Engineer: What is the target, and where is its site?

Analyst: It is a phage tail protein from Xanthomonadaceae, possibly just one domain. The site is a mostly helical surface toward the C-terminal end.

Engineer: Here is the target: MGIKVMAIAEGYYGNVLRTPGAANAEFEIASEDELGKWMEVVDGGTPAEPEADPFLDRTVADITGDLASLTPEQLVSYRDAESKGKARKGVLEAIDTETAARSAEA

And here is the starting design, an 85-residue minibinder: SNNKKKSKNKTLNGEELKKFDKLEDLGDKVHGDIQQGKIPSSSDIKKLKKLVEELPDDVDDEEYETTIALAKVYLRAIERLKKKS

Backbone model:
């Protein structure tokens, strides 16, 4: 129920020394009042998510030509990024079509 | 006078505009079939291929490029479905 954070420098929280890159580097704090300079907020629980990708900074035609080479995980990630960005109908529909076709191959 | 400039930056003629409209309609139908995991009819597939081949794909217009690109995606998805059967 708290705010999820990751240590970016050594610091104590909850009587545990939090070391960047260690298993204890990710922890929860009760509120923003506990947020220190040695930690940063982790949005969504996954600390490394590409927000901008030159793949989507291309025309719809170029993007659709490469969809067949993407993994299912990439399709989900790019669809989410596109919907939050320009939200181009052509890109969203193309990704949805590719995803549906792969799912129907069973 | 009628100032509908929908084809202002294009070289498409009236026949090509009709084909483009048909492509959009057929694409919507085919899209629905693919979403259900169904192979579109052979007639629909042939019509879709013909429209994509007959319409220029190097027109510098985002709306036309998008529609053509989607149709190509639909055809690729259909090939995947056909390999299953």

How should I read the results?

Analyst: The structures are computed, and every statement about binding is a prediction drawn from a modelled interface, with nothing measured. Each trial builds on the best design so far and is compared with it.

Engineer: The first trial changes His31 to Phe and Gln35 to Ile, in the binder's first helix. What happens?

Analyst: Predicted affinity increases, and both mutations are kept. His31 only grazes the target's Glu93 and Thr97, whereas Phe31 rests against its Glu93 and Asp96. Ile35 gives up the hydrogen bond from Gln35 to the backbone of target Asp96. The ring may compensate by covering the carbon portions of those acidic side chains, though the mutations are not tested separately.

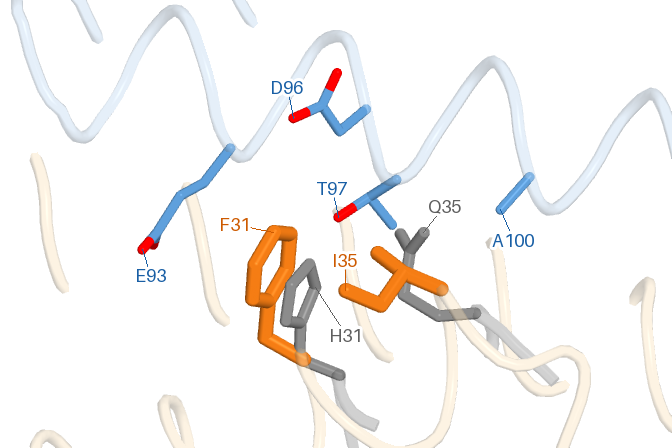
His31 to Phe and Gln35 to Ile near target Glu93, Asp96, Thr97 and Ala100, with old side chains gray, new ones orange and target residues blue. These views use one predicted model apiece and draw its polar contacts as dashes; the text goes by what most predictions agree on, which may be fewer bonds.

Engineer: What about Ala77 to Trp with Arg80 to Leu, in the binder's third helix?

Analyst: Predicted affinity decreases sharply, and no reliable binding arrangement emerges, so the pair is dropped. Ala77 lies close to the target's Thr97 and Ala101, where tryptophan may not fit. Leucine also cannot replace the salt bridges from Arg80 to target Glu98 and Glu105. Either could be responsible.

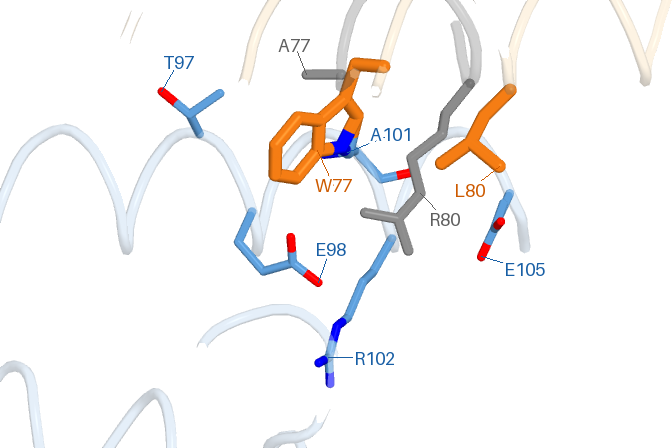
Ala77 to Trp and Arg80 to Leu, with target Thr97, Glu98, Ala101, Arg102 and Glu105.

Engineer: In the same helix, how do Thr66 to Asp and Val73 to Leu fare?

Analyst: They increase predicted affinity and carry forward. Asp66 keeps threonine's contact with target Val60 and adds a hydrogen bond to the backbone of target Ala61. Leu73 meets the target's Thr64, Ala94 and Thr97, as valine does, but its longer side chain may fill that space better. The credit could belong to either.

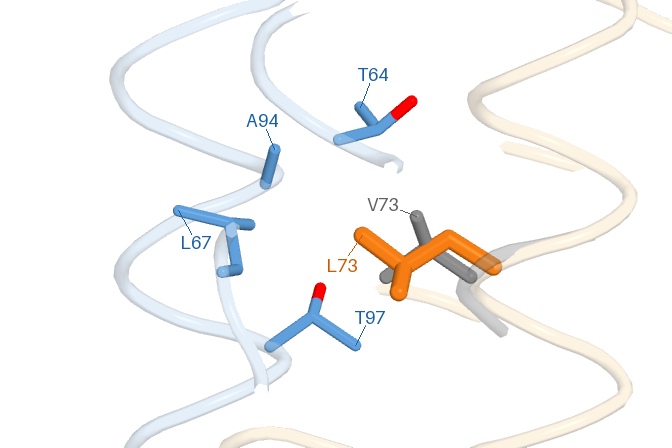
Val73 to Leu among target Thr64, Leu67, Ala94 and Thr97.

Engineer: And Ala69 to Leu with Leu73 to Ile?

Analyst: Predicted affinity is about the same, so the best design so far stands. Leu69 reaches the target's Val60 as well as Ala61, while Ile73 loses target Ala94, and the binder's Asp66 loses its bond to Ala61. Gains and losses may cancel.

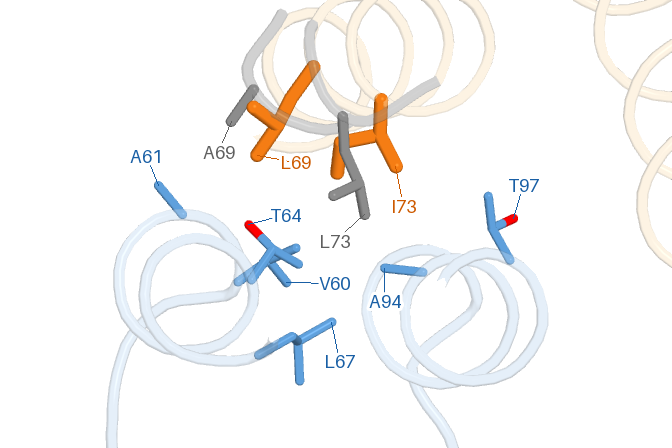
Ala69 to Leu and Leu73 to Ile, with target Val60, Ala61, Thr64, Leu67, Ala94 and Thr97.

Engineer: What does Lys84 to Ala do, near the binder's C-terminus?

Analyst: It increases predicted affinity and is kept. Both residues touch the target's Ala104 and Glu105, and alanine actually loses a hydrogen bond to the backbone of target Ala106. The contacts do not explain the gain, though a short, helix-favoring residue may be easier to accommodate here.

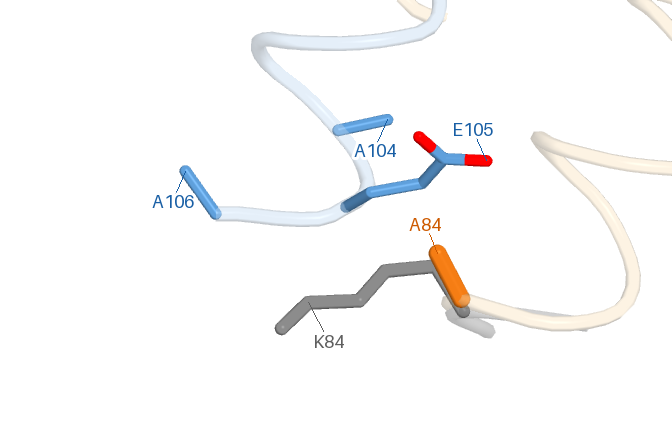
Lys84 to Ala beside target Ala104, Glu105 and Ala106.

Engineer: Next come Leu70 to Gly and Leu81 to Gln, both in the third helix.

Analyst: There is a large decrease in predicted affinity, and neither is kept. Leu70 covers the target's Val60, Gly90 and Ala94, while glycine makes no lasting contact, and the binder's Asp66 loses its backbone hydrogen bonds. Gln81 sits more closely against target Ala104 than leucine does. That makes glycine the likelier cause, since it removes a hydrophobic side chain and tends to loosen helices.

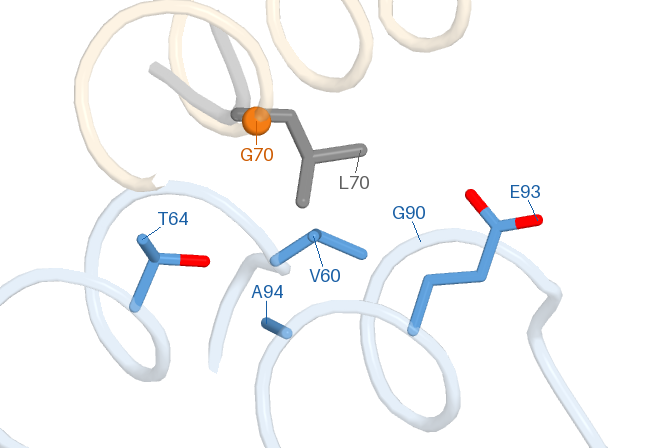
Leu70 to Gly, with target Val60, Thr64, Gly90, Glu93 and Ala94.

Engineer: How about Phe31 to Lys alone?

Analyst: Predicted affinity decreases steeply, so Phe31 stays. Lysine forms a salt bridge with target Glu93 but loses the contact with target Asp96, and the bridge between binder Asp28 and target Lys89 disappears. An exposed charge pair seems a poor substitute for a broad ring, even beside acidic residues.

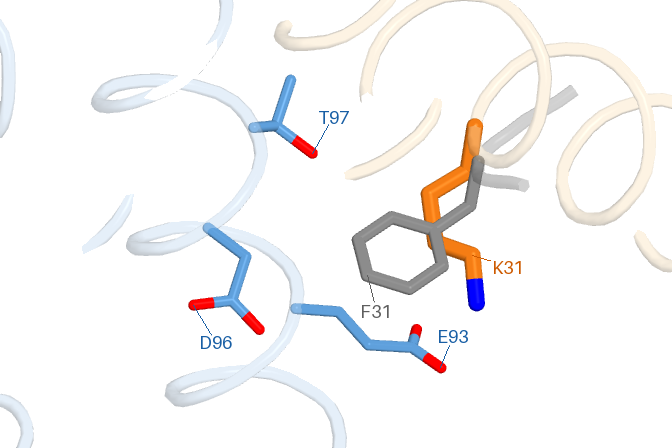
Phe31 to Lys near target Glu93, Asp96 and Thr97.

Engineer: What if Phe31 to His and Leu73 to Val restore those starting residues?

Analyst: That decreases predicted affinity greatly and is set aside. His31 hydrogen-bonds to target Thr97 but leaves target Asp96. Val73 loses target Ala94, and the binder's Asp66 loses its backbone bonds. This supports the larger hydrophobic pair without showing which member matters more.

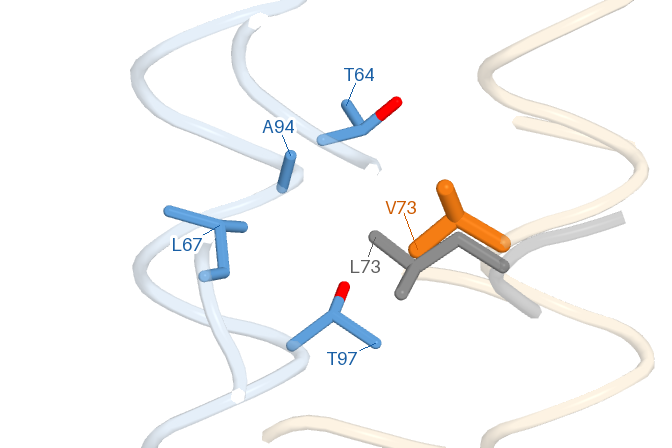
Leu73 to Val, with target Thr64, Leu67, Ala94 and Thr97.

Engineer: Now take Ala69 to Ile, Leu73 to Lys, Arg76 to Asn and Ala77 to Val, along the third helix.

Analyst: Together they decrease predicted affinity, and none carries forward. Ile69 adds contact with the target's Thr64, and Val77 settles against its Thr97 and Ala101. Lys73 gains a salt bridge to target Glu98 but leaves Ala94 and Thr97, while Asn76 loses arginine's faint contact with Thr64. Trading leucine's hydrophobic fit for a charge is one plausible cost.

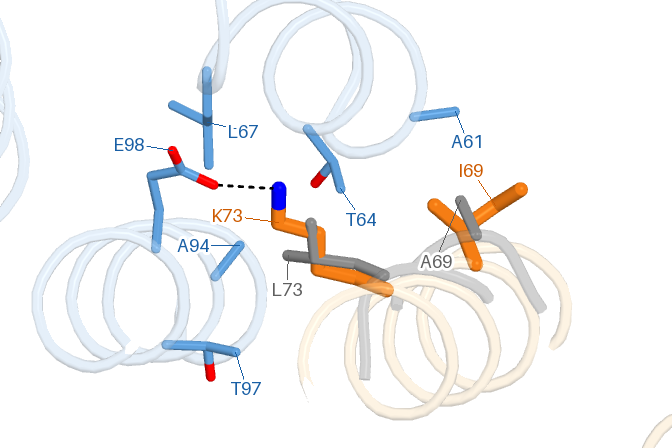
Leu73 to Lys and Ala69 to Ile, with target Ala61, Thr64, Leu67, Ala94, Thr97 and Glu98.

Engineer: What comes of Asp28 to Asn, Ile34 to Gln, Ile35 to Gly and Leu73 to Asn?

Analyst: Predicted affinity decreases heavily, with no trustworthy placement of the binder, and the set is dropped. Asn28 lacks the charge that pairs with target Lys89. The other mutations remove hydrophobic side chains from the target's Thr64, Ala94, Asp96 and Thr97. Weakening both contacting helices at once may be too much.

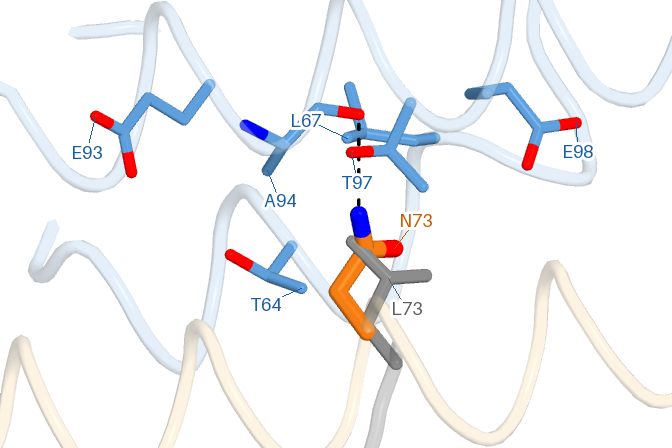
Leu73 to Asn, with target Thr64, Leu67, Glu93, Ala94, Thr97 and Glu98.

Engineer: And Leu73 to Trp with Arg80 to His?

Analyst: The decrease in predicted affinity is large, so both are discarded. Trp73 keeps leucine's partners, adds the target's Leu67, Ala68 and Glu98, and hydrogen-bonds to the backbone of its Ala94. His80 hydrogen-bonds to target Glu105 but loses arginine's salt bridges. The wider contact apparently cannot offset that loss, or the bulky ring is itself a strain.

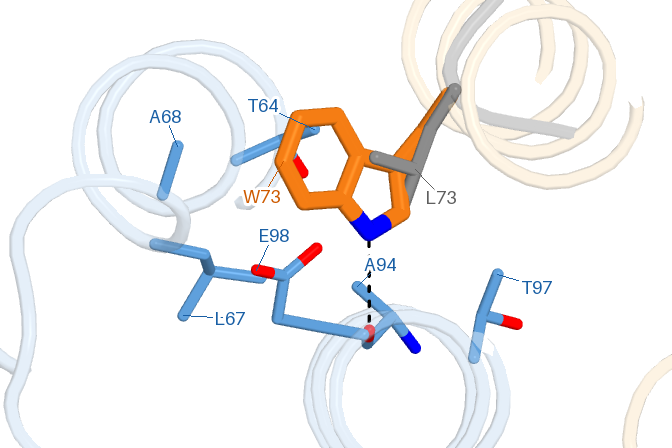
Leu73 to Trp among target Thr64, Leu67, Ala68, Ala94, Thr97 and Glu98.

Engineer: How does Asp28 to Tyr with Arg80 to Tyr compare?

Analyst: Predicted affinity decreases markedly, and the best design so far is unchanged. Tyr28 holds no stable contact, and Tyr80 keeps only target Ala101. The salt bridges to the target's Lys89, Glu98 and Glu105 all vanish, which probably explains the result.

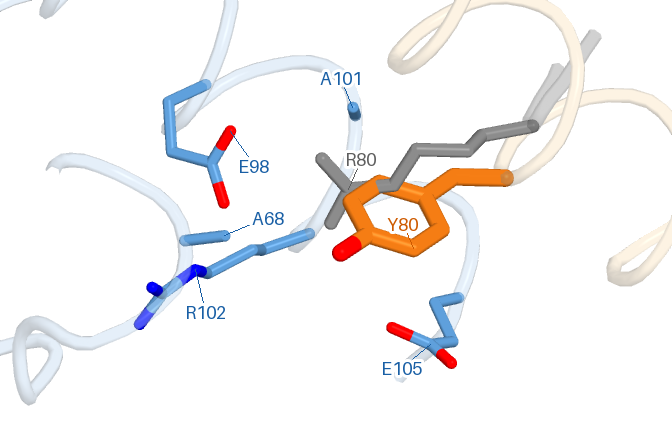
Arg80 to Tyr, with target Ala68, Glu98, Ala101, Arg102 and Glu105.

Engineer: What about Ile35 to Met and Tyr74 to Met?

Analyst: Predicted affinity decreases, so neither is adopted. Met35 touches target Asp96 just as isoleucine does. Tyr74 hydrogen-bonds to target Glu93 and leans on target Thr97, whereas Met74 merely brushes Thr97. A flexible chain may cover that threonine less well than a ring.

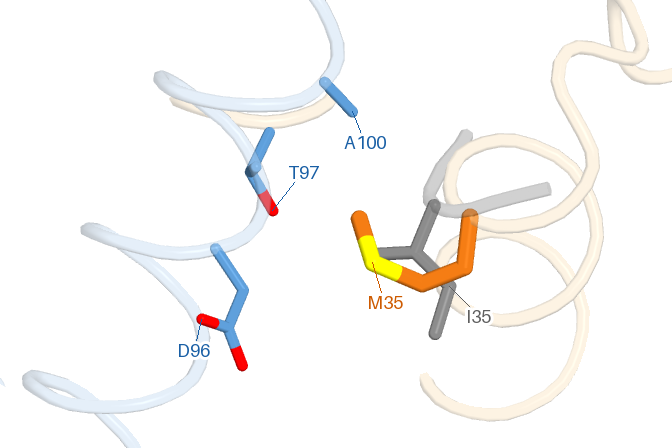
Ile35 to Met near target Asp96, Thr97 and Ala100.

Engineer: Back in the first helix, what do Asp28 to Ser and Phe31 to Gly do?

Analyst: They decrease predicted affinity and are left behind. Neither keeps a lasting contact, so the bridge to target Lys89 and the cover over target Glu93 and Asp96 are gone. The contacts do not explain why this costs less than Lys31 alone.

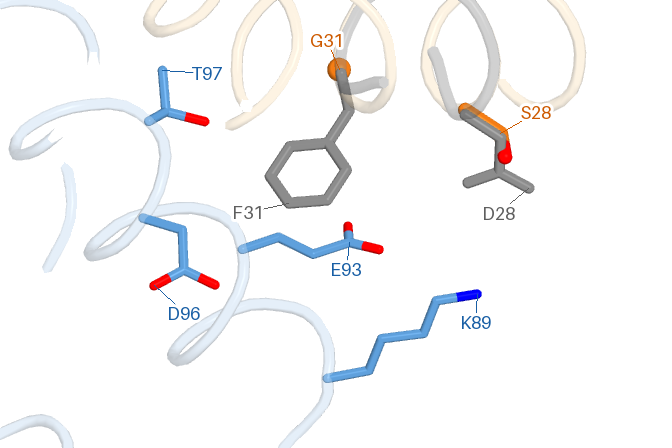
Phe31 to Gly and Asp28 to Ser, with target Lys89, Glu93, Asp96 and Thr97.

Engineer: And Lys46 to Arg, in the binder's second helix?

Analyst: Predicted affinity is essentially unchanged, and Lys46 stays. Neither residue engages the target, and the charge is preserved, so little effect is expected.

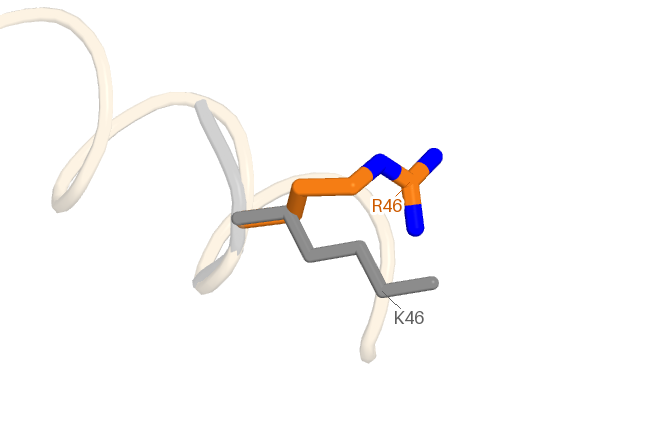
Lys46 to Arg, with no target residue close enough to be drawn.

Engineer: What happens with Lys4 to Tyr, Lys29 to Glu, Gly32 to Pro and Tyr74 to His?

Analyst: Predicted affinity increases, and all of them are kept. Binder position 4, in a loop, and positions 29 and 32, in the first helix, make no regular target contact before or after. His74 keeps a ring against target Thr97 but loses the hydrogen bond to target Glu93. The contacts offer no explanation for the gain, and changes in the binder's shape or charge may contribute.

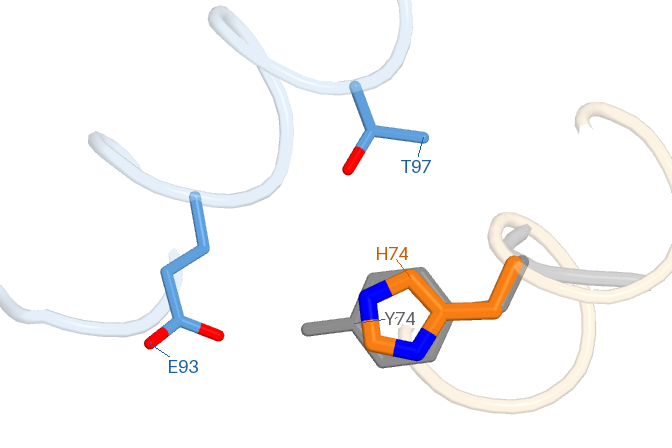
Tyr74 to His beside target Glu93 and Thr97.

Engineer: How do Arg76 to Gln and Arg80 to Asp fare?

Analyst: Predicted affinity decreases by a wide margin, so both arginines stay. Gln76 loses only a glancing contact with target Thr64. Asp80 loses the salt bridges and brings a negative charge toward the target's Glu98 and Glu105, making it the likelier cause.

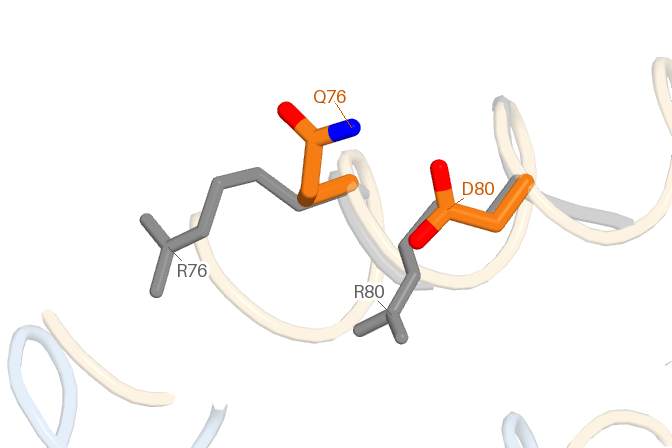
Arg80 to Asp and Arg76 to Gln, with the old binder laid onto the new pose and no target residue close enough to be drawn.

Engineer: Which design is best overall?

Analyst: The one that gains Tyr4, Glu29, Pro32 and His74 while retaining Phe31, Ile35, Asp66, Leu73 and Ala84. Its predicted affinity is far above the start's, and its interface is modelled with confidence.

Its sequence is: SNNYKKSKNKTLNGEELKKFDKLEDLGDEVFPDIIQGKIPSSSDIKKLKKLVEELPDDVDDEEYEDTIALAKLHLRAIERLKKAS

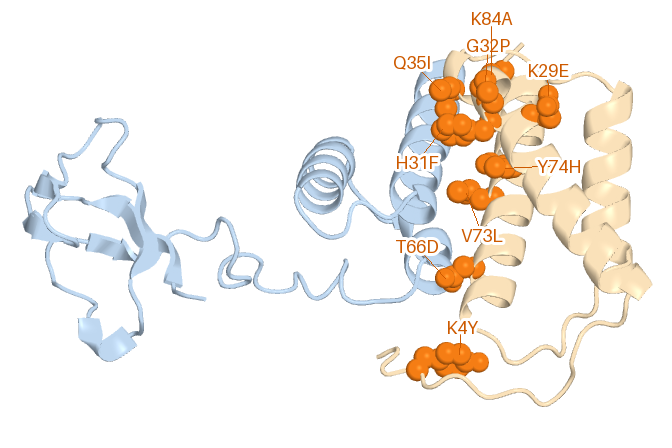
The whole final complex, with the target pale blue, the binder pale orange and side chains that differ from the start as orange spheres.

Engineer: So what does this target want from a binder?

Analyst: The predictions favor medium-sized hydrophobic side chains at binder positions 70 and 73, with leucines covering the target's Thr64, Ala94 and Thr97. They favor Phe31 over target Glu93 and Asp96, supported by Ile35, a ring at binder position 74 against target Thr97, and a small residue at binder position 84.

Around these, the favored designs have Asp66 bonding to the backbone of target Val60 and Ala61, Asp28 pairing with target Lys89, and Arg80 bridging target Glu98 and Glu105. Every trial replacing Arg80 sharply decreases predicted affinity, though always alongside another mutation.

The clearest thing to avoid is lysine at binder position 31. On evidence from combined mutations, the predictions also disfavor glycine at 31 or 70, polar or very bulky residues at 73, tryptophan at 77, and giving up the charges at 28 and 80.